The target is a DUF433 domain-containing protein from Bryobacterales.

Target sequence: MADTITNSTVDWTQCELIECVPGKVSGRPVVRGTRIMPDAIAGSYELGESIKELQAGFPTLTEAQIIRLIDFARQHHS

Starting antibody Fv, numbered sequentially along each chain: VH: QVQLQQSGAELVKPGASVKLSCKASGYTLHYSFMQWVKQRPGQGLEWIGEINLFNLETNYNQKFKGKATLTVDTSSSTAYMQLSSLTSEDSAVYYCANGQDYPDYWGQGTTLTVSS VL: DVVMTQTPLSLPVSLGDQASISCRSSQSLLDSNGDSILHWYLQKPGQSPKLLIYKASNRYSGVPDRFSGSGSGTDFTLKISRVEAEDLGVYFCSQELNDSLTFGGGTKLEIK

The predicted pose of the binder on its target:
Amino acid sequence: MADTITNSTVDWTQCELIECVPGKVSGRPVVRGTRIMPDAIAGSYELGESIKELQAGFPTLTEAQIIRLIDFARQHHS
Amino acid sequence: QVQLQQSGAELVKPGASVKLSCKASGYTLHYSFMQWVKQRPGQGLEWIGEINLFNLETNYNQKFKGKATLTVDTSSSTAYMQLSSLTSEDSAVYYCANGQDYPDYWGQGTTLTVSS
Amino acid sequence: DVVMTQTPLSLPVSLGDQASISCRSSQSLLDSNGDSILHWYLQKPGQSPKLLIYKASNRYSGVPDRFSGSGSGTDFTLKISRVEAEDLGVYFCSQELNDSLTFGGGTKLEIK
Repeated sequence: MADTITNSTVDWTQCELIECVPGKVSGRPVVRGTRIMPDAIAGSYELGESIKELQAGFPTLTEAQIIRLIDFARQHHS
Repeated sequence: QVQLQQSGAELVKPGASVKLSCKASGYTLHYSFMQWVKQRPGQGLEWIGEINLFNLETNYNQKFKGKATLTVDTSSSTAYMQLSSLTSEDSAVYYCANGQDYPDYWGQGTTLTVSS
Repeated sequence: DVVMTQTPLSLPVSLGDQASISCRSSQSLLDSNGDSILHWYLQKPGQSPKLLIYKASNRYSGVPDRFSGSGSGTDFTLKISRVEAEDLGVYFCSQELNDSLTFGGGTKLEIK
């Protein structure tokens, strides 16, 4: 199964890089200023994508943003 | 590098349905949006709707609700748009466009001709 | 519904001229971070649209620096500092602020 969608229960509302805005991806958590759902980054990393692969796959995000999202997910994951 | 390959031209009769396809290659399809856009001859671009390829949610232009249905087959990396109850007003080139934040990759377009 | 109005509809130029294309939206396109969610595309004859400028002023990868975008909120401008033959085609602005993608009517850049 090539399912890259994570079943994470991370509460992204505590992350400074994340916003929830009505009418922006139906109000779901996204990286500020984008339509990118942070679970896409965290889930891909947990499935084995490298930081370089993630930066190539999410070119509007900086390496620092990608690392921060991964770290946040790990720190707020039970 | 993302490439979108759309299905070939269609000639159909009024009242029929058609299913157009858009196959993605060059990266993981699951982390982006697939947009569908209509362009009638010599006219501008009209947004039909989008499907969120991460969670499969759809958003439609109100004008196309009931006309267009967006789906995706993740195993084949192929997005589909079905157009129903075709009329001559549906004759157009249809584009798929893909992007995570904004549509930056576009297919080559599929010409649909609805003729009696 | 957000209405996107482009002017002019047709812009005849000579090669080497500066060109300026206007896009106006019926509603503010500012998001909560102060970015304007306005994009510019070029559709060359017989081709699909290609992204030039995203979020009002950011050049997409591979786009020559003779293209620049400006404006905020409701009024936006695309400028081409020196028009080249490869720049000919129809330019579209678009917005995607509220999960809804809408396009302006287009501006045809053509050689007079």

Every structure and outcome here is a computed prediction, and none comes from a binding experiment.

Trial 1 puts aspartate in place of L:Asn98, which grazes the target's Gly23 (H: and L: mark the antibody's heavy and light chains; target residues have no prefix). The mutation is predicted to be harmless. Aspartate only brushes Pro22 and Gly23, suggesting a peripheral position. The starting design remains the parent, the best design so far, which only an improvement replaces.

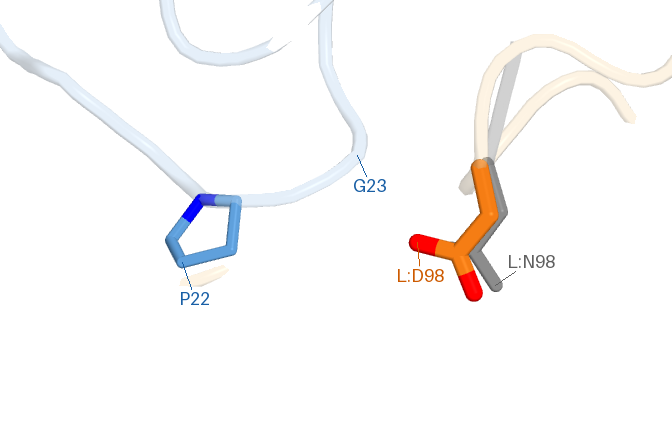
Aspartate in place of L:Asn98 near Pro22 and Gly23, with the old side chain gray, the new one orange and target residues blue. Only one of the repeated predictions is pictured each time, with dashes for its possible hydrogen bonds; some don't hold up in repeat predictions, and the text doesn't count them.

Trial 2 tries leucine in place of H:Gln35 and isoleucine in place of L:Leu97, residues that lightly touch Arg35 and Gly23, respectively. The pair is expected to make little difference, and the parent stays. The new leucine has no lasting contact and isoleucine still skims Gly23, so probably little was at stake.

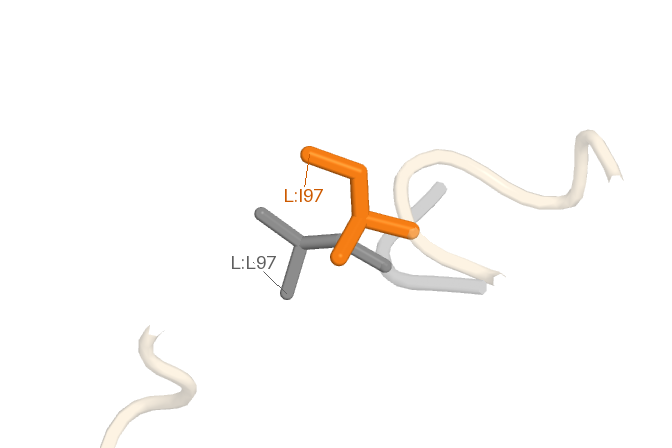
Isoleucine in place of L:Leu97.

Trial 3 introduces lysine in place of H:Asn55, which brushes Arg28 and Met37, and glutamine in place of L:Glu96, which forms a salt bridge with Arg35. Together they are predicted to be helpful, and both enter the parent. Lysine lies against Arg28 despite their like charges, while glutamine hydrogen-bonds to Arg35. That arginine has other acidic partners in H:Glu50 and L:Asp99, so a third may be unnecessary, though this trial cannot divide the credit.

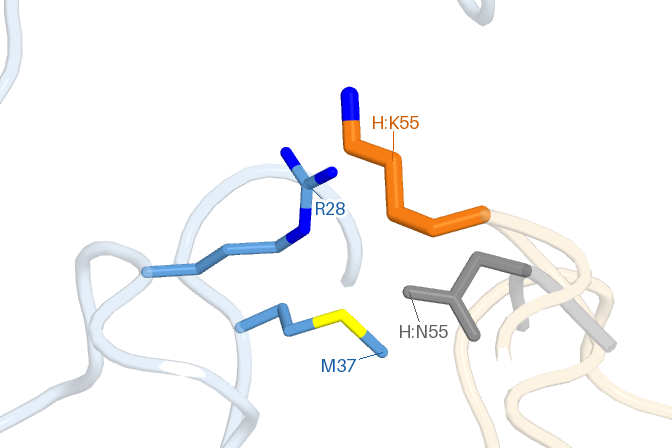
Lysine in place of H:Asn55, with Arg28 and Met37.

Trial 4 combines serine in place of H:Phe54, glutamine in place of L:Ser32 and leucine in place of L:Asp99. The phenylalanine rests on Met37 and Asp39, and L:Ser32 hydrogen-bonds to Glu19. The aspartate bonds to the backbone of Gly23, Val25 and Ser26 and pairs with Arg35. This set is expected to hurt badly and is dropped. All three replacements make only glancing contacts, so lost packing and lost polar bonds may both contribute.

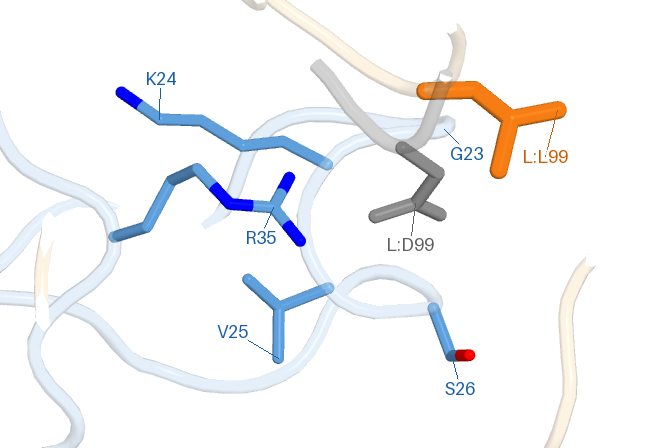
Leucine in place of L:Asp99, beside the Gly23–Ser26 loop and Arg35.

Trial 5 tests glycine in place of H:Phe54, the ring against Met37 and Asp39. It is predicted to be harmful, and phenylalanine stays. Glycine makes no steady contact, and H:Phe33 and H:Asn52 also lose Met37. The ring probably anchors a cluster around that hydrophobic side chain.

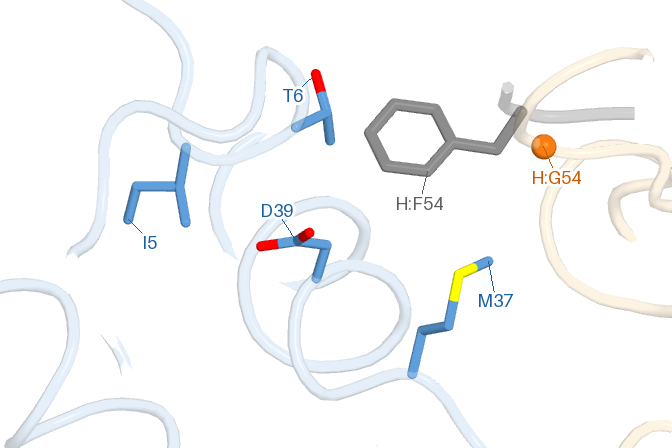
Glycine in place of H:Phe54, with Ile5, Thr6, Met37 and Asp39.

Trial 6 puts serine in place of L:Asn33, which lies against Arg32 and hydrogen-bonds to its backbone. The mutation is predicted to be harmless but is not kept. Serine merely grazes Arg32 and Gly33, suggesting that the bond is dispensable.

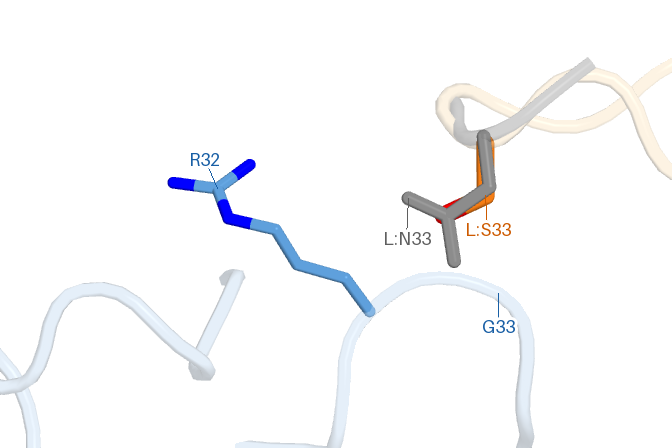
Serine in place of L:Asn33, near Arg32 and Gly33.

Trial 7 brings methionine in place of H:Ser32, histidine in place of H:Asp101 and glutamate in place of L:Gln96. The serine skims Met37, the aspartate touches Thr34 and Ile36 and bonds to the Arg35 backbone, and the glutamine also bonds to Arg35. Predicted to be very harmful, the trio is discarded. Methionine finds no stable partner, glutamate regains its salt bridge, and histidine meets Thr34, Arg35 and Thr60 without the backbone bond. The antibody shifts on the target, perhaps to accommodate the larger side chains.

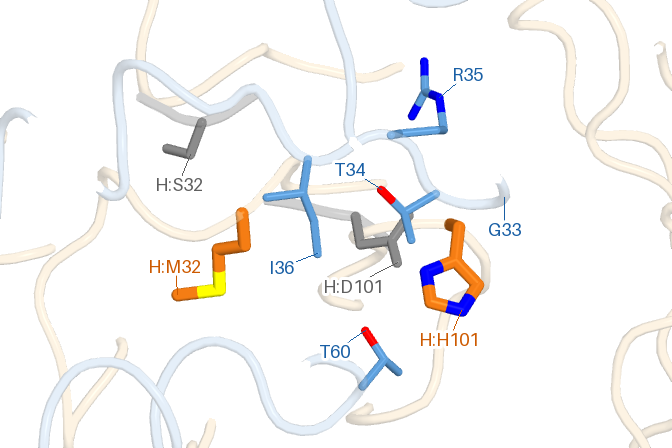
Histidine in place of H:Asp101 and methionine in place of H:Ser32, with Gly33–Ile36 and Thr60.

Trial 8 tries serine in place of H:Asp101, the aspartate against Thr34, Arg35 and Ile36. This is expected to help, and it joins the parent. Serine keeps only the bond to the Arg35 backbone, while H:Tyr31 trades Asp39 and Gly43 for Phe58 and a hydrogen bond to Ser44. A neutral group may make the backbone bond without the cost of partly burying a charge.

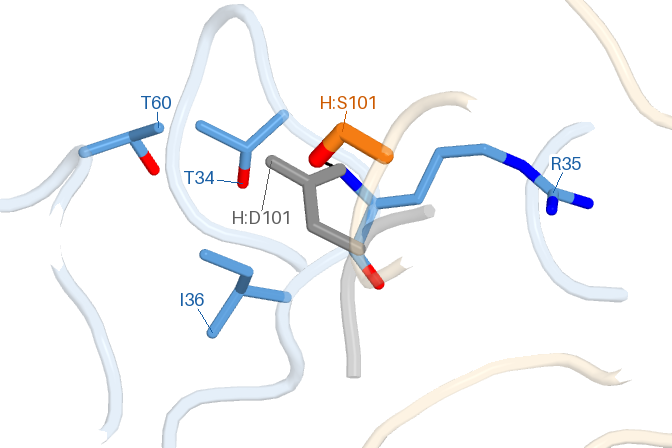
Serine in place of H:Asp101, with Thr34, Arg35, Ile36 and Thr60.

Trial 9 uses valine in place of L:Leu97, which just reaches Lys24. It is expected neither to help nor to hurt, so leucine remains. Valine makes the same faint contact, consistent with a position at the rim.

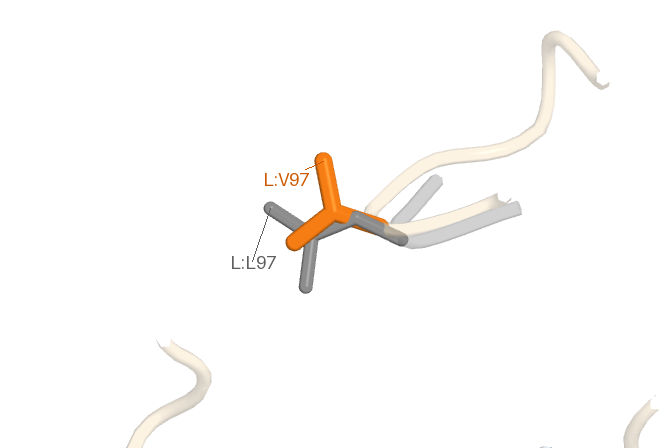
Valine in place of L:Leu97.

Trial 10 combines tyrosine in place of H:Phe33, arginine in place of H:Ser101 and phenylalanine in place of L:Asn33. In the parent, H:Phe33 covers Val25 and Arg35, while the other two bond to the backbone at Arg35 and Arg32, respectively. The combination is expected to hurt greatly and is set aside. The model cannot place this variant reliably, so contacts offer no explanation, although a long positive side chain beside Arg35 is a plausible liability.

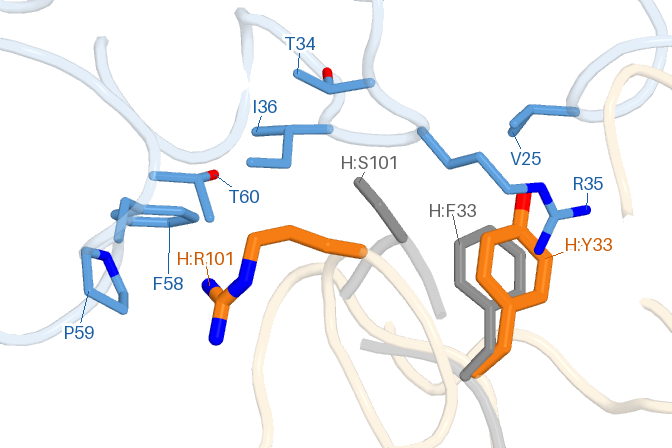
Arginine in place of H:Ser101 and tyrosine in place of H:Phe33, overlaid on the parent's pose near Val25, Arg35 and Thr60.

Trial 11 introduces isoleucine in place of H:Thr58, asparagine in place of H:Ser101 and isoleucine in place of L:Asn33. The threonine has no lasting contact, and the other two make the backbone bonds just described. All three are carried forward, as the set is predicted to be helpful. Asparagine keeps the Arg35 bond, adds one to Thr60 and fits against Thr34 and Ile36. L:Ile33 rests on Arg32 and Gly33. H:Ile58 stays off the target, though neighbouring H:Glu57 gains a bond to Ser26. Asparagine's fuller fit is a plausible cause, but it is not tested alone.

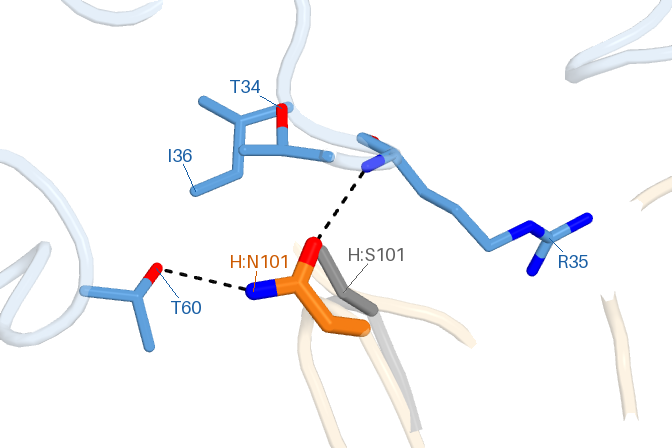
Asparagine in place of H:Ser101, with Thr34, Arg35, Ile36 and Thr60.

Trial 12 puts phenylalanine in place of H:Tyr31, which touches Ala40 and Phe58 and bonds to Ser44, and glycine in place of H:Asn101, which bonds to Arg35 and Thr60. The pair is predicted to be very harmful, leaving the parent unchanged. Lacking a hydroxyl, the ring loses Ser44 and lies on Asp39, Ala40 and Gly43, while glycine holds no steady contact. Either loss could be responsible.

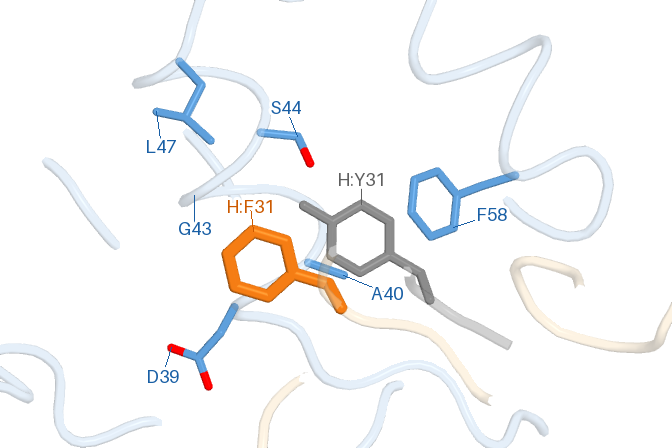
Phenylalanine in place of H:Tyr31, with Asp39, Ala40, Gly43, Ser44 and Phe58.

Trial 13 tests glycine in place of H:Tyr31, glutamate in place of L:Asp31 and lysine in place of L:Asp99. The tyrosine meets Ala40, Ser44 and Phe58, L:Asp31 grazes Gly33, and L:Asp99 engages the Gly23–Ser26 loop and Arg35. These mutations are expected to hurt severely and are dropped. No dependable complex emerges, so the missing ring and repulsion between lysine and Arg35 are only possible causes.

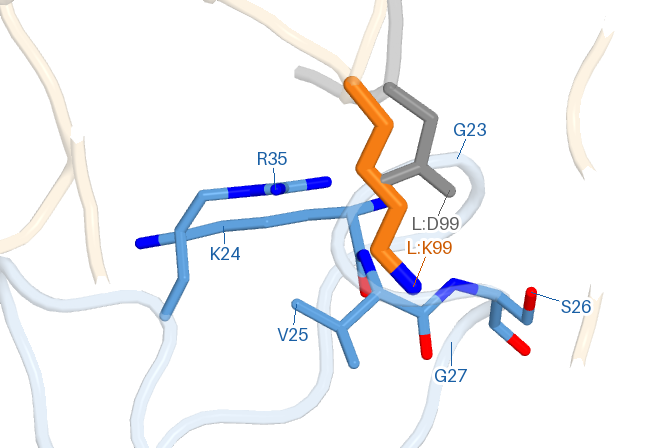
Lysine in place of L:Asp99, overlaid on the parent's pose beside Gly23–Gly27 and Arg35.

Trial 14 tries tyrosine in place of L:Asp99, the partner of that loop and Arg35. It is predicted to be harmless, though not adopted. Tyrosine simply leans on Gly23, giving up the hydrogen bonds and salt bridge. The contacts do not explain this tolerance, which cautions against blaming trials 4 and 13 on the loss of those bonds.

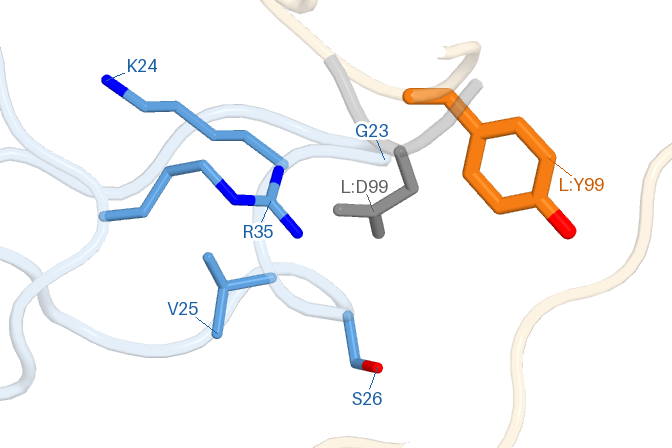
Tyrosine in place of L:Asp99, with Gly23–Ser26 and Arg35.

Trial 15 brings isoleucine in place of H:Glu57, tyrosine in place of H:Asn59 and serine in place of L:Asp99. The glutamate pairs with Arg28 and bonds to Ser26, the asparagine brushes Ser26, and the aspartate holds the loop and Arg35. The parent stands, since the set is predicted to be harmful. Isoleucine lies against Arg28 and Met37, tyrosine has no stable contact, and serine retains only Gly23. Losing the Arg28 salt bridge may matter, but its effect is not isolated.

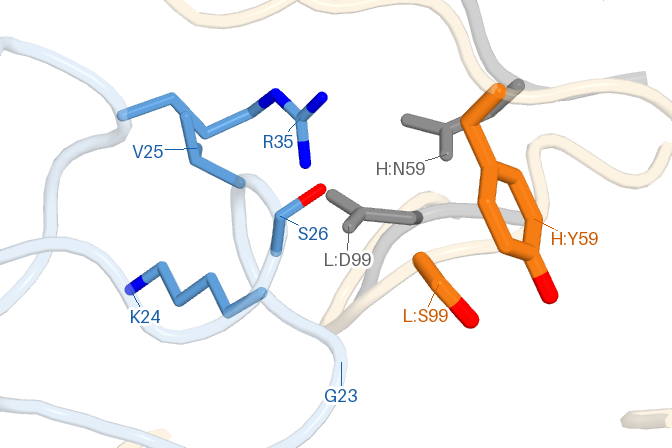
Serine in place of L:Asp99 and tyrosine in place of H:Asn59, with Gly23–Ser26 and Arg35.

Trial 16 restores asparagine in place of H:Lys55, which now touches Arg28 and Met37 and forms a salt bridge with Asp39. The reversal is predicted to be harmless, and lysine stays. Asparagine only skims Arg28 and Met37. Lysine's attraction to Asp39 may be offset by repulsion from Arg28, hinting that L:Gln96 mattered more in trial 3, although the parent has since changed.

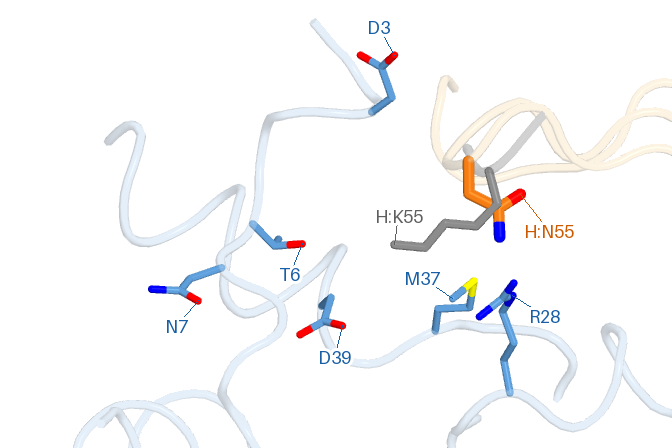
Asparagine in place of H:Lys55, near Arg28, Met37 and Asp39.

The best design overall comes from trial 11 and is predicted to be a large improvement on the start. Its new residues are H:Lys55, H:Ile58, H:Asn101, L:Ile33 and L:Gln96.

Final design: VH: QVQLQQSGAELVKPGASVKLSCKASGYTLHYSFMQWVKQRPGQGLEWIGEINLFKLEINYNQKFKGKATLTVDTSSSTAYMQLSSLTSEDSAVYYCANGQNYPDYWGQGTTLTVSS VL: DVVMTQTPLSLPVSLGDQASISCRSSQSLLDSIGDSILHWYLQKPGQSPKLLIYKASNRYSGVPDRFSGSGSGTDFTLKISRVEAEDLGVYFCSQQLNDSLTFGGGTKLEIK

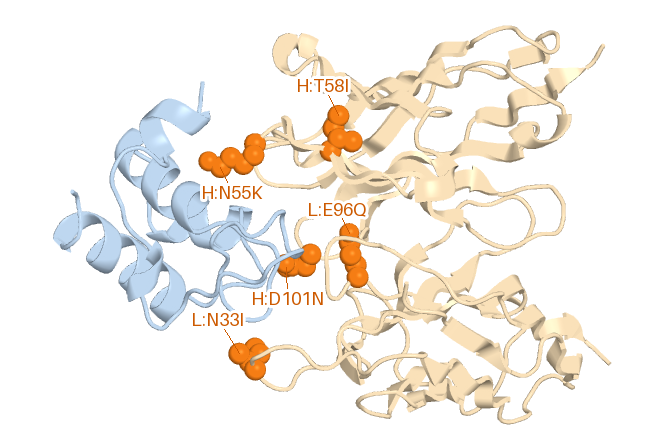
The final complex, with the target pale blue, the antibody pale orange and side chains that differ from the start as orange spheres.

Against this target, the predictions favor surrounding Arg35 with an aromatic ring at H:33, an acid at H:50 and, more tentatively, a neutral amide at L:96. At H:101 they favor a compact, neutral polar side chain, asparagine or serine, that bonds to the Arg35 backbone. They also favor keeping H:Phe54 over Met37 and, on evidence from combined mutations, H:Tyr31 at Ser44 and H:Glu57 at Arg28. L:33, L:97, L:98 and H:55 tolerate some variation, and L:99 accepts tyrosine despite aspartate's many bonds. The clearest thing to avoid is removing the H:54 ring. Glycine, histidine or arginine at H:101 and added positive charge beside Arg35 also look unfavorable, though each appears only alongside other mutations.